Scientist: An isoleucine sits amid a run of lysines on a helix of our target, a DUF4142 domain-containing protein from Myroides.

The target sequence is: MKVALIWFVSFISFFQVSTTDLSKSFQQASLSAEQAQAFYEKALTIKTTDESATLYKGAALVTLAKFEKKIKVKKDLVKEGALLIEAAIEKEPANVEFRLVRLIIQENTPKIVGYYKNIDSDKNMLIKQYSQQTTALKKWIKSYAEQSKAFTADDRNKLL

The starting minibinder, 63 residues long, is: SAIDELSPKQKKLLKEYIEFMGDDDPEEEKKIIEELEKMSKEELVQLLENFEKAIEKQFGGDQ

Predicted complex (target, then binder):
Amino acid sequence: MKVALIWFVSFISFFQVSTTDLSKSFQQASLSAEQAQAFYEKALTIKTTDESATLYKGAALVTLAKFEKKIKVKKDLVKEGALLIEAAIEKEPANVEFRLVRLIIQENTPKIVGYYKNIDSDKNMLIKQYSQQTTALKKWIKSYAEQSKAFTADDRNKLL
Amino acid sequence: SAIDELSPKQKKLLKEYIEFMGDDDPEEEKKIIEELEKMSKEELVQLLENFEKAIEKQFGGDQ
Repeated sequence: MKVALIWFVSFISFFQVSTTDLSKSFQQASLSAEQAQAFYEKALTIKTTDESATLYKGAALVTLAKFEKKIKVKKDLVKEGALLIEAAIEKEPANVEFRLVRLIIQENTPKIVGYYKNIDSDKNMLIKQYSQQTTALKKWIKSYAEQSKAFTADDRNKLL
Repeated sequence: SAIDELSPKQKKLLKEYIEFMGDDDPEEEKKIIEELEKMSKEELVQLLENFEKAIEKQFGGDQ
């Protein structure tokens, strides 16, 4: 009875705090409207013990904007998504994955929308905290840094 | 004004520009319209081309 309850709680906690499923879905969500919608629904339904669900809901709204036809609707989705991303980071300012997601979104959102002011600070935090992260998050940071215009060659060399 | 000389496609895009930049604020939309009414056709066309480039290539923030 106690063993079964411990197993059940551990299983729930694993699903609730697994960033791999959400982050993997986020990275594929831009491929089609269907994948963006599936990512959004996953972010709405998954329960976590941290702000990951809020963070990735925000990221999903920005991703859905890619597939909207009306330019004002695109802006509104980015604004709503940005509010959720900022709320999650405000509660967990040291969460490196959240800073990486914000960096990706800000760097890939048109500057005319006005959501770009944290690019340098998020990049520098990723570099400073890189060695302390999981293998999966290190791989993601390194992969993104190779394509990112915010990372200089010197910045990439610091990802040790 | 030179706005009347725009094509139907250009007028539709200009409406989207006003809605985008005004951000649901009627006072800001009024200021934007006043500035647009001062512009030549060539300036309006250039503004619309720049707007289209600024928002449609990379909207979505994905990676």

How are edits to this binder judged?

Colleague: Every structure and outcome here is computed rather than measured in an assay. Each variant is made from the running best and compared with it. That is initially the starting design, which has no reliable placement on the target.

Scientist: What does I55L+F59E do, in helix 3 and the loop beyond it?

Colleague: Neither old residue has assignable contacts. Predicted binding is weaker, and the binder remains unplaced, so there is no structural explanation.

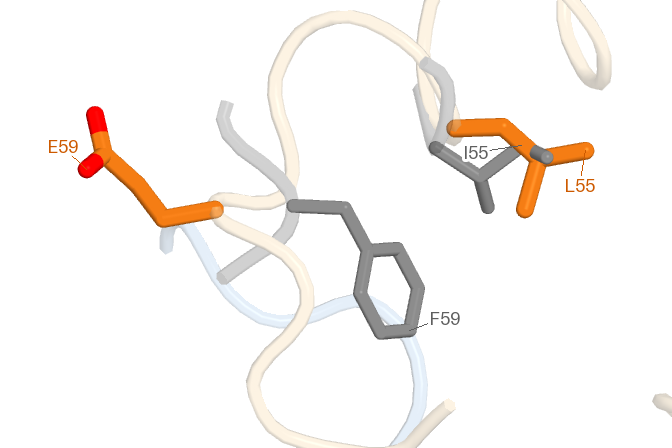
I55L+F59E in overlaid binders, with old side chains gray, new ones orange and no target residues (blue in these close-ups) near enough to draw. Each close-up shows one of several predicted models, with close polar atoms joined by dashes; the text follows the consensus of the predictions, so the two can differ.

Scientist: And G60W, at a loop glycine with no defined partners?

Colleague: Predicted binding is stronger, making this the running best. The binder now docks, with W60 against target S30, V62, T63, I105 and N108, and a hydrogen bond joining its backbone to N108's. The large indole probably supplies an anchor that glycine cannot.

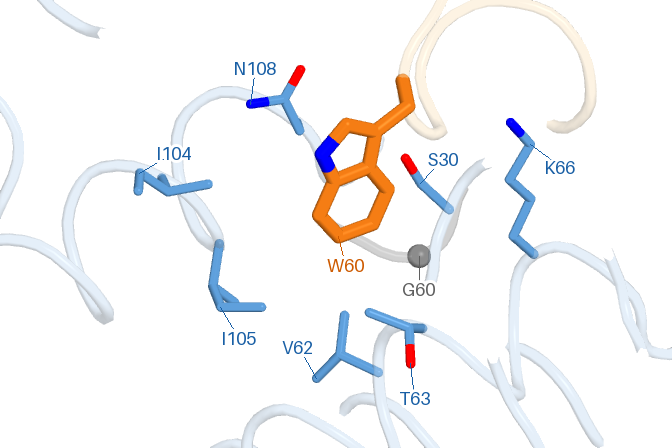
G60W in overlaid binders, near target S30, V62, T63, I105 and N108.

Scientist: Binder E16, in helix 1, rests against target I71. What about E16K?

Colleague: It gives far weaker predicted binding and no dependable pose. A positive charge may be unwelcome among the lysines surrounding I71.

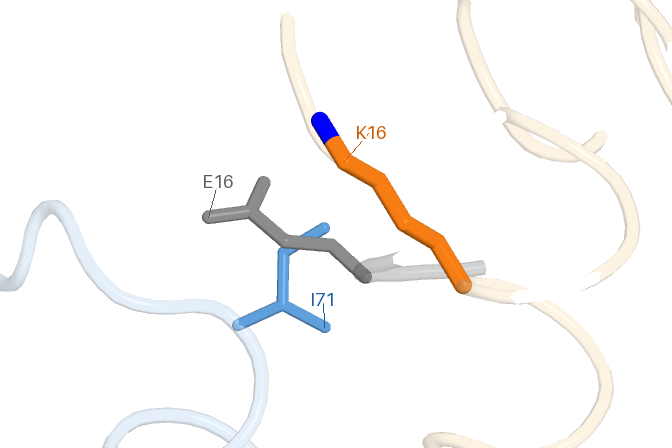
E16K beside target I71.

Scientist: Take Q58K+F59W. Both old loop residues touch target P110, and F59 also meets target A65, K66 and V78.

Colleague: Predicted binding is about unchanged, so the running best stands. W59 adds target K74 and V113, while K58 sits near target K149. Extra packing and charge repulsion may cancel.

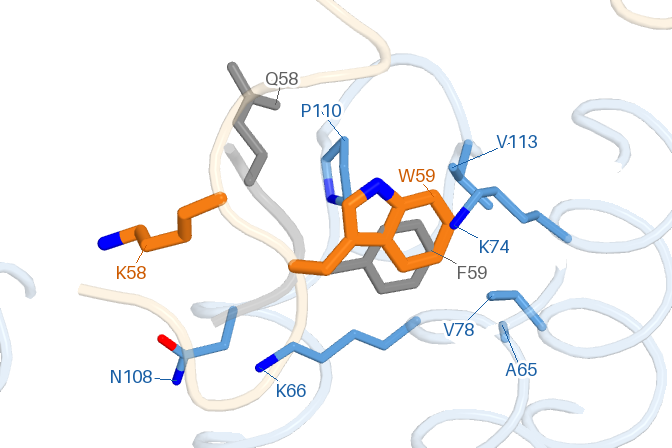
Q58K+F59W near target A65, K66, K74, V78, P110 and V113.

Scientist: What if Q58S shortens that glutamine beside target P110?

Colleague: Predicted binding holds roughly level, and the edit is not kept. S58 has no consistent partner; binder D23 gains packing against target K79, while binder E16 leaves target I71. The glutamine side chain seems dispensable.

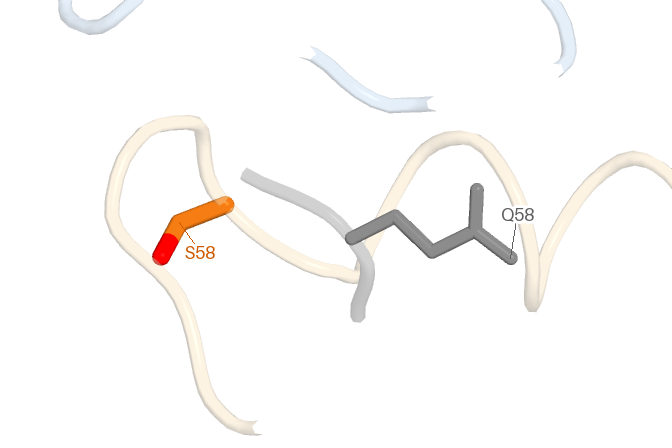
Q58S in overlaid binders, with no target residue near enough to draw.

Scientist: In helix 3, F51 contacts target I71 and I112, and A54 grazes target P110. How does F51L+A54L fare?

Colleague: Predicted binding is far weaker, and the docking becomes uncertain. Losing the aromatic ring or crowding position 54 could each be responsible.

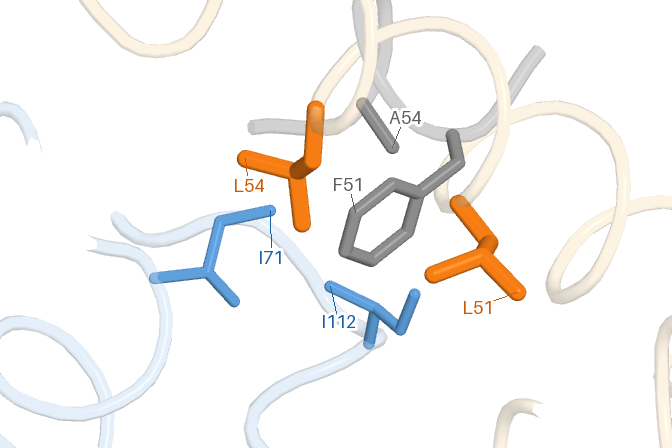
F51L+A54L near target I71 and I112.

Scientist: What about L13E+F20L+F59M?

Colleague: In helix 1, L13 brushes target I71, while F20 lies against target I71, K75, I112 and V113, its backbone hydrogen-bonding to K75. F59 covers target A65, K66, V78 and P110. The variant is far weaker in predicted binding and has no trustworthy pose. Removing two rings plausibly strips away packing, though no edit is isolated.

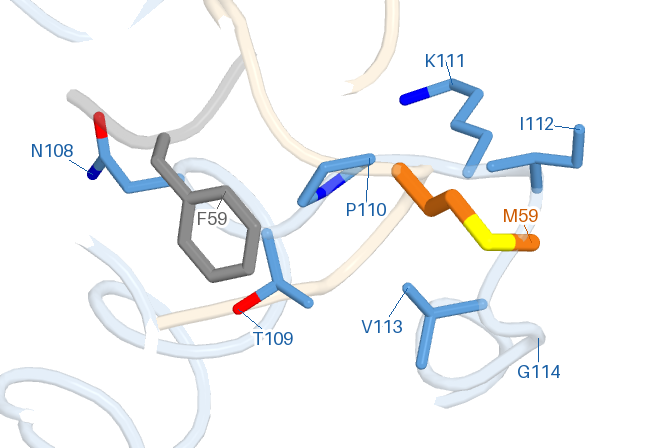
F59M overlaid on the earlier pose, near target N108, P110, I112 and V113.

Scientist: And L13P+D23A? L13 skims target I71, and loop residue D23 forms salt bridges with target K75 and K79.

Colleague: Predicted binding weakens, leaving no clear placement. Proline may disturb helix 1, and alanine cannot pair with the lysines; either could matter.

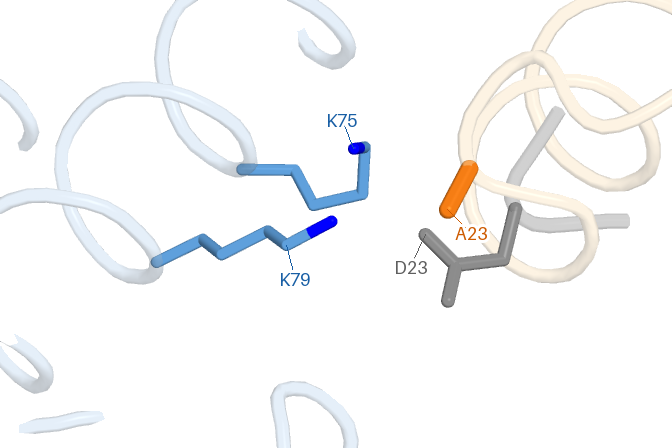
D23A beside target K75 and K79.

Scientist: What does F51V do alone, where the ring meets target I71 and I112?

Colleague: Weaker predicted binding follows, again without a settled pose. Valine is probably too short to span both isoleucines, and it suits a helix less well.

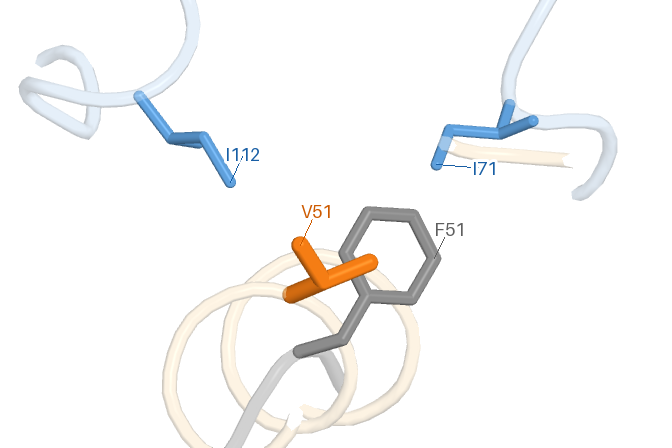
F51V beside target I71 and I112.

Scientist: And F59W alone, against target A65, K66, V78 and P110?

Colleague: Predicted binding is stronger, and the edit carries forward. W59 keeps those partners, adds target K74 and hydrogen-bonds through its backbone to K66. The broader ring apparently outweighs lost contacts between binder M21 and target I112 and between binder I55 and target K74, plus the loss of W60's backbone bond. This also suggests Q58K offset the benefit earlier.

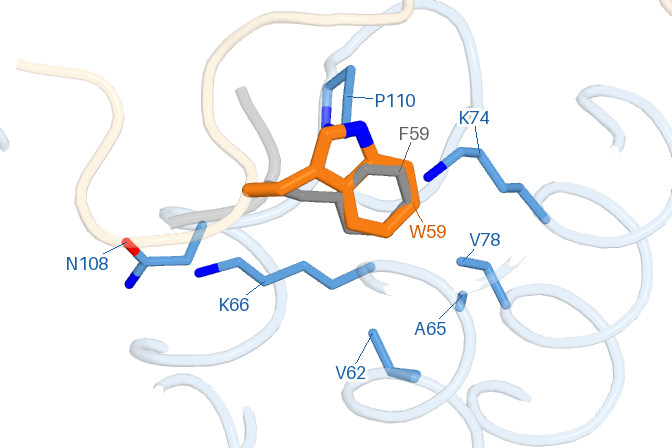
F59W near target A65, K66, K74, V78 and P110.

Scientist: Consider F20W+Q58N. F20 contacts target I71, K75, I112 and V113, and Q58 now shares a backbone hydrogen bond with target T109.

Colleague: With stronger predicted binding, this becomes the running best. W20 retains the old contacts, reaches target K74 and donates a hydrogen bond to the backbone of target I112, which a phenylalanine ring cannot do. N58 only skims target N108, T109 and P110. Binder M21 regains target I112, W59 adds target V113, and W60 recovers its backbone bond but leaves target V62. F20W looks the likelier contributor, but the edits are not separated.

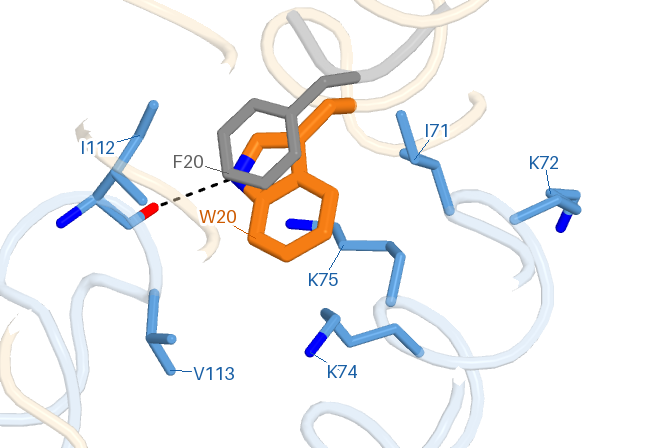
F20W near target I71, K74, K75, I112 and V113.

Scientist: Binder G61, in the loop, has no lasting target contact. What happens with G61D?

Colleague: Predicted binding is weaker. D61 finds no partner either, so contacts do not explain it. Perhaps the loop needs glycine's flexibility.

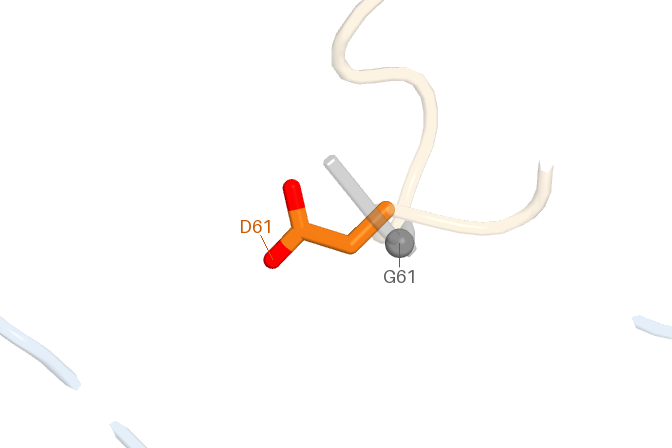
G61D, with no target residue near enough to draw.

Scientist: What of K31I+E52L+A54D? K31 in helix 2 and E52 in helix 3 lack regular partners, while A54 now meets target I112.

Colleague: Predicted binding strengthens, and all three edits join the running best. I31 stays off the interface, L52 grazes target I71, and D54 still contacts I112. These small differences neither explain the gain nor single out an edit.

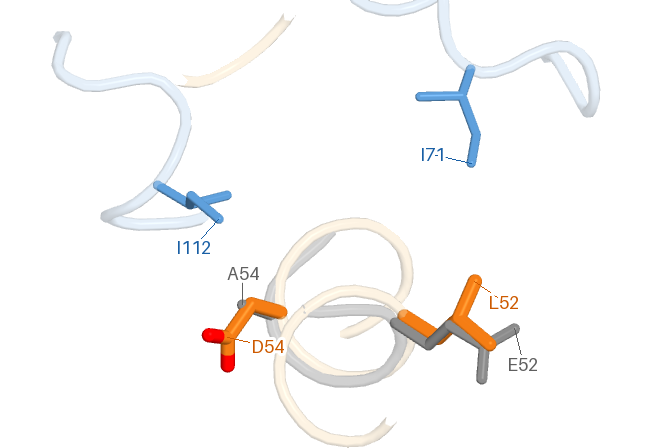
E52L+A54D near target I71 and I112.

Scientist: Binder N58 lightly touches target N108, T109 and P110. How about N58K?

Colleague: Predicted binding is far weaker. K58 makes the same glancing contacts, and binder W60 loses target I104, which hardly accounts for so large a drop. Repulsion from this lysine-rich target would fit Q58K too, although no close charge pair appears here.

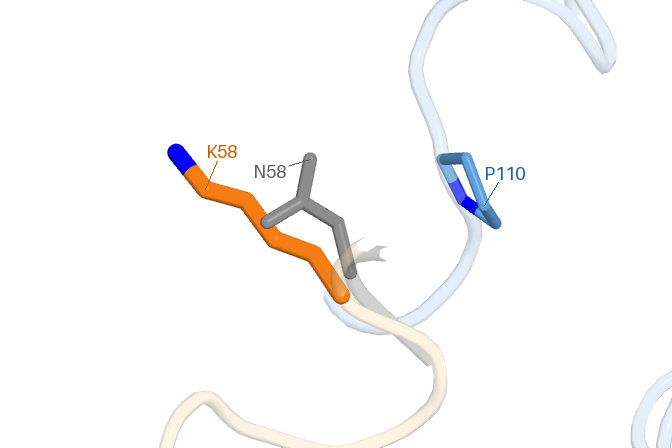
N58K beside target P110.

Scientist: W60 now lies against target S30, T63, I104, I105 and N108. What does the reversion W60G do?

Colleague: It makes predicted binding far weaker. G60 keeps the backbone bond to N108 but none of the packing, implying that the side chain provides most of this position's value.

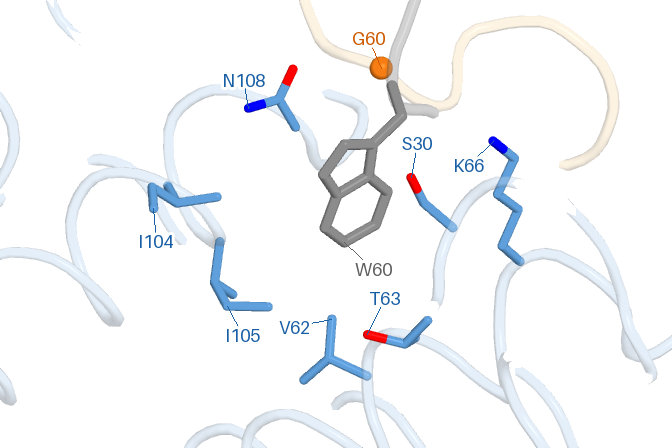
W60G near target S30, T63, I104, I105 and N108.

Scientist: And D23P+F51V+E56D? D23 pairs with target K75 and K79, F51 meets target I71 and I112, and E56 in helix 3 brushes target K74.

Colleague: Far weaker binding is predicted, with no reliable docking. F51V was already unfavorable alone, and removing the salt bridges may compound that; E56D's share is unknown.

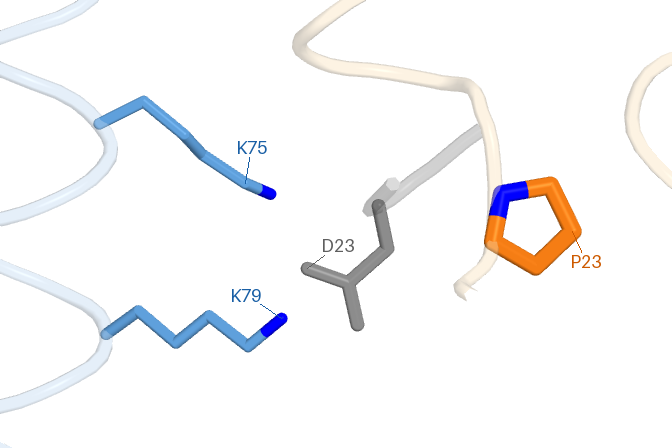
D23P overlaid on the earlier pose, beside target K75 and K79.

Scientist: What about F51D+I55L+W60Q? F51 and I55 both contact target I71 and I112, and W60 sits by target T63 and I105.

Colleague: Predicted binding is far weaker, and the pose is undefined. Replacing two aromatics with polar residues probably removes hydrophobic packing. I55L cannot be judged separately.

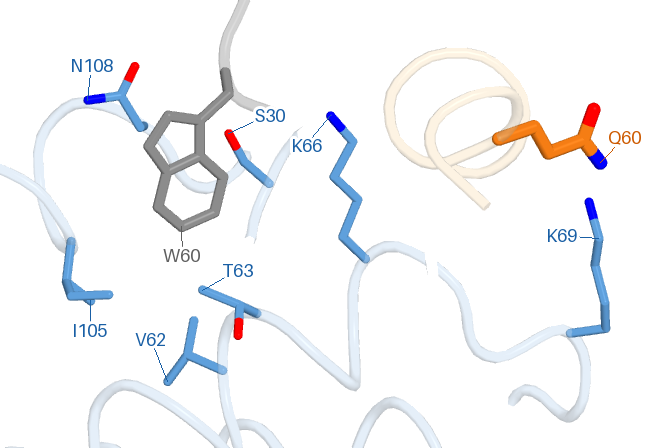
W60Q overlaid on the earlier pose, near target S30, V62, T63, I105 and N108.

Scientist: Which design is best overall?

Colleague: The one carrying F20W+K31I+E52L+A54D+Q58N+F59W+G60W. Its predicted binding is far stronger than the start's, and its interface is confidently modelled.

Its sequence is: SAIDELSPKQKKLLKEYIEWMGDDDPEEEKIIIEELEKMSKEELVQLLENFLKDIEKNWWGDQ

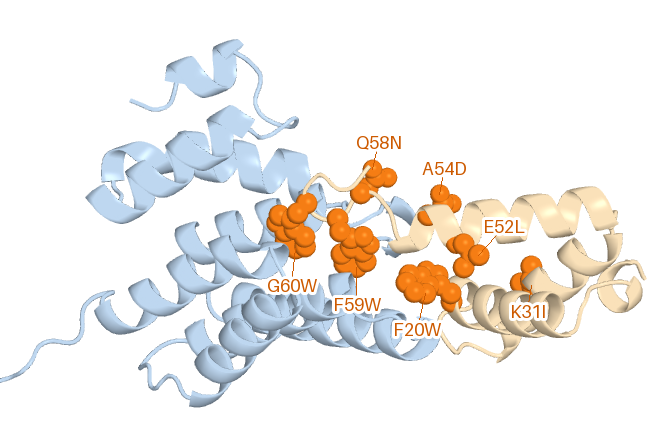
The final complex, with the target pale blue, the binder pale orange and side chains that differ from the start as orange spheres.

Scientist: So what does this target want from a binder?

Colleague: The predictions favor large aromatics bordered by acidic residues. The clearest cases are binder W60, against target S30, T63, I104, I105 and N108, and binder W59, against target A65, K66, V78 and P110. Target I71 and I112 favor a hydrophobic cover from binder W20, F51 and I55, with phenylalanine preferred to valine at 51. At the edge, binder D23 pairs with target K75 and K79, and binder D24 with target K72, although D24 also lies near target D76 and neither acid is tested alone.

The predictions argue against shrinking the aromatics, placing lysine at binder positions 16 or 58, or replacing binder G61 with aspartate. Negative charge appears best placed where a target lysine can meet it.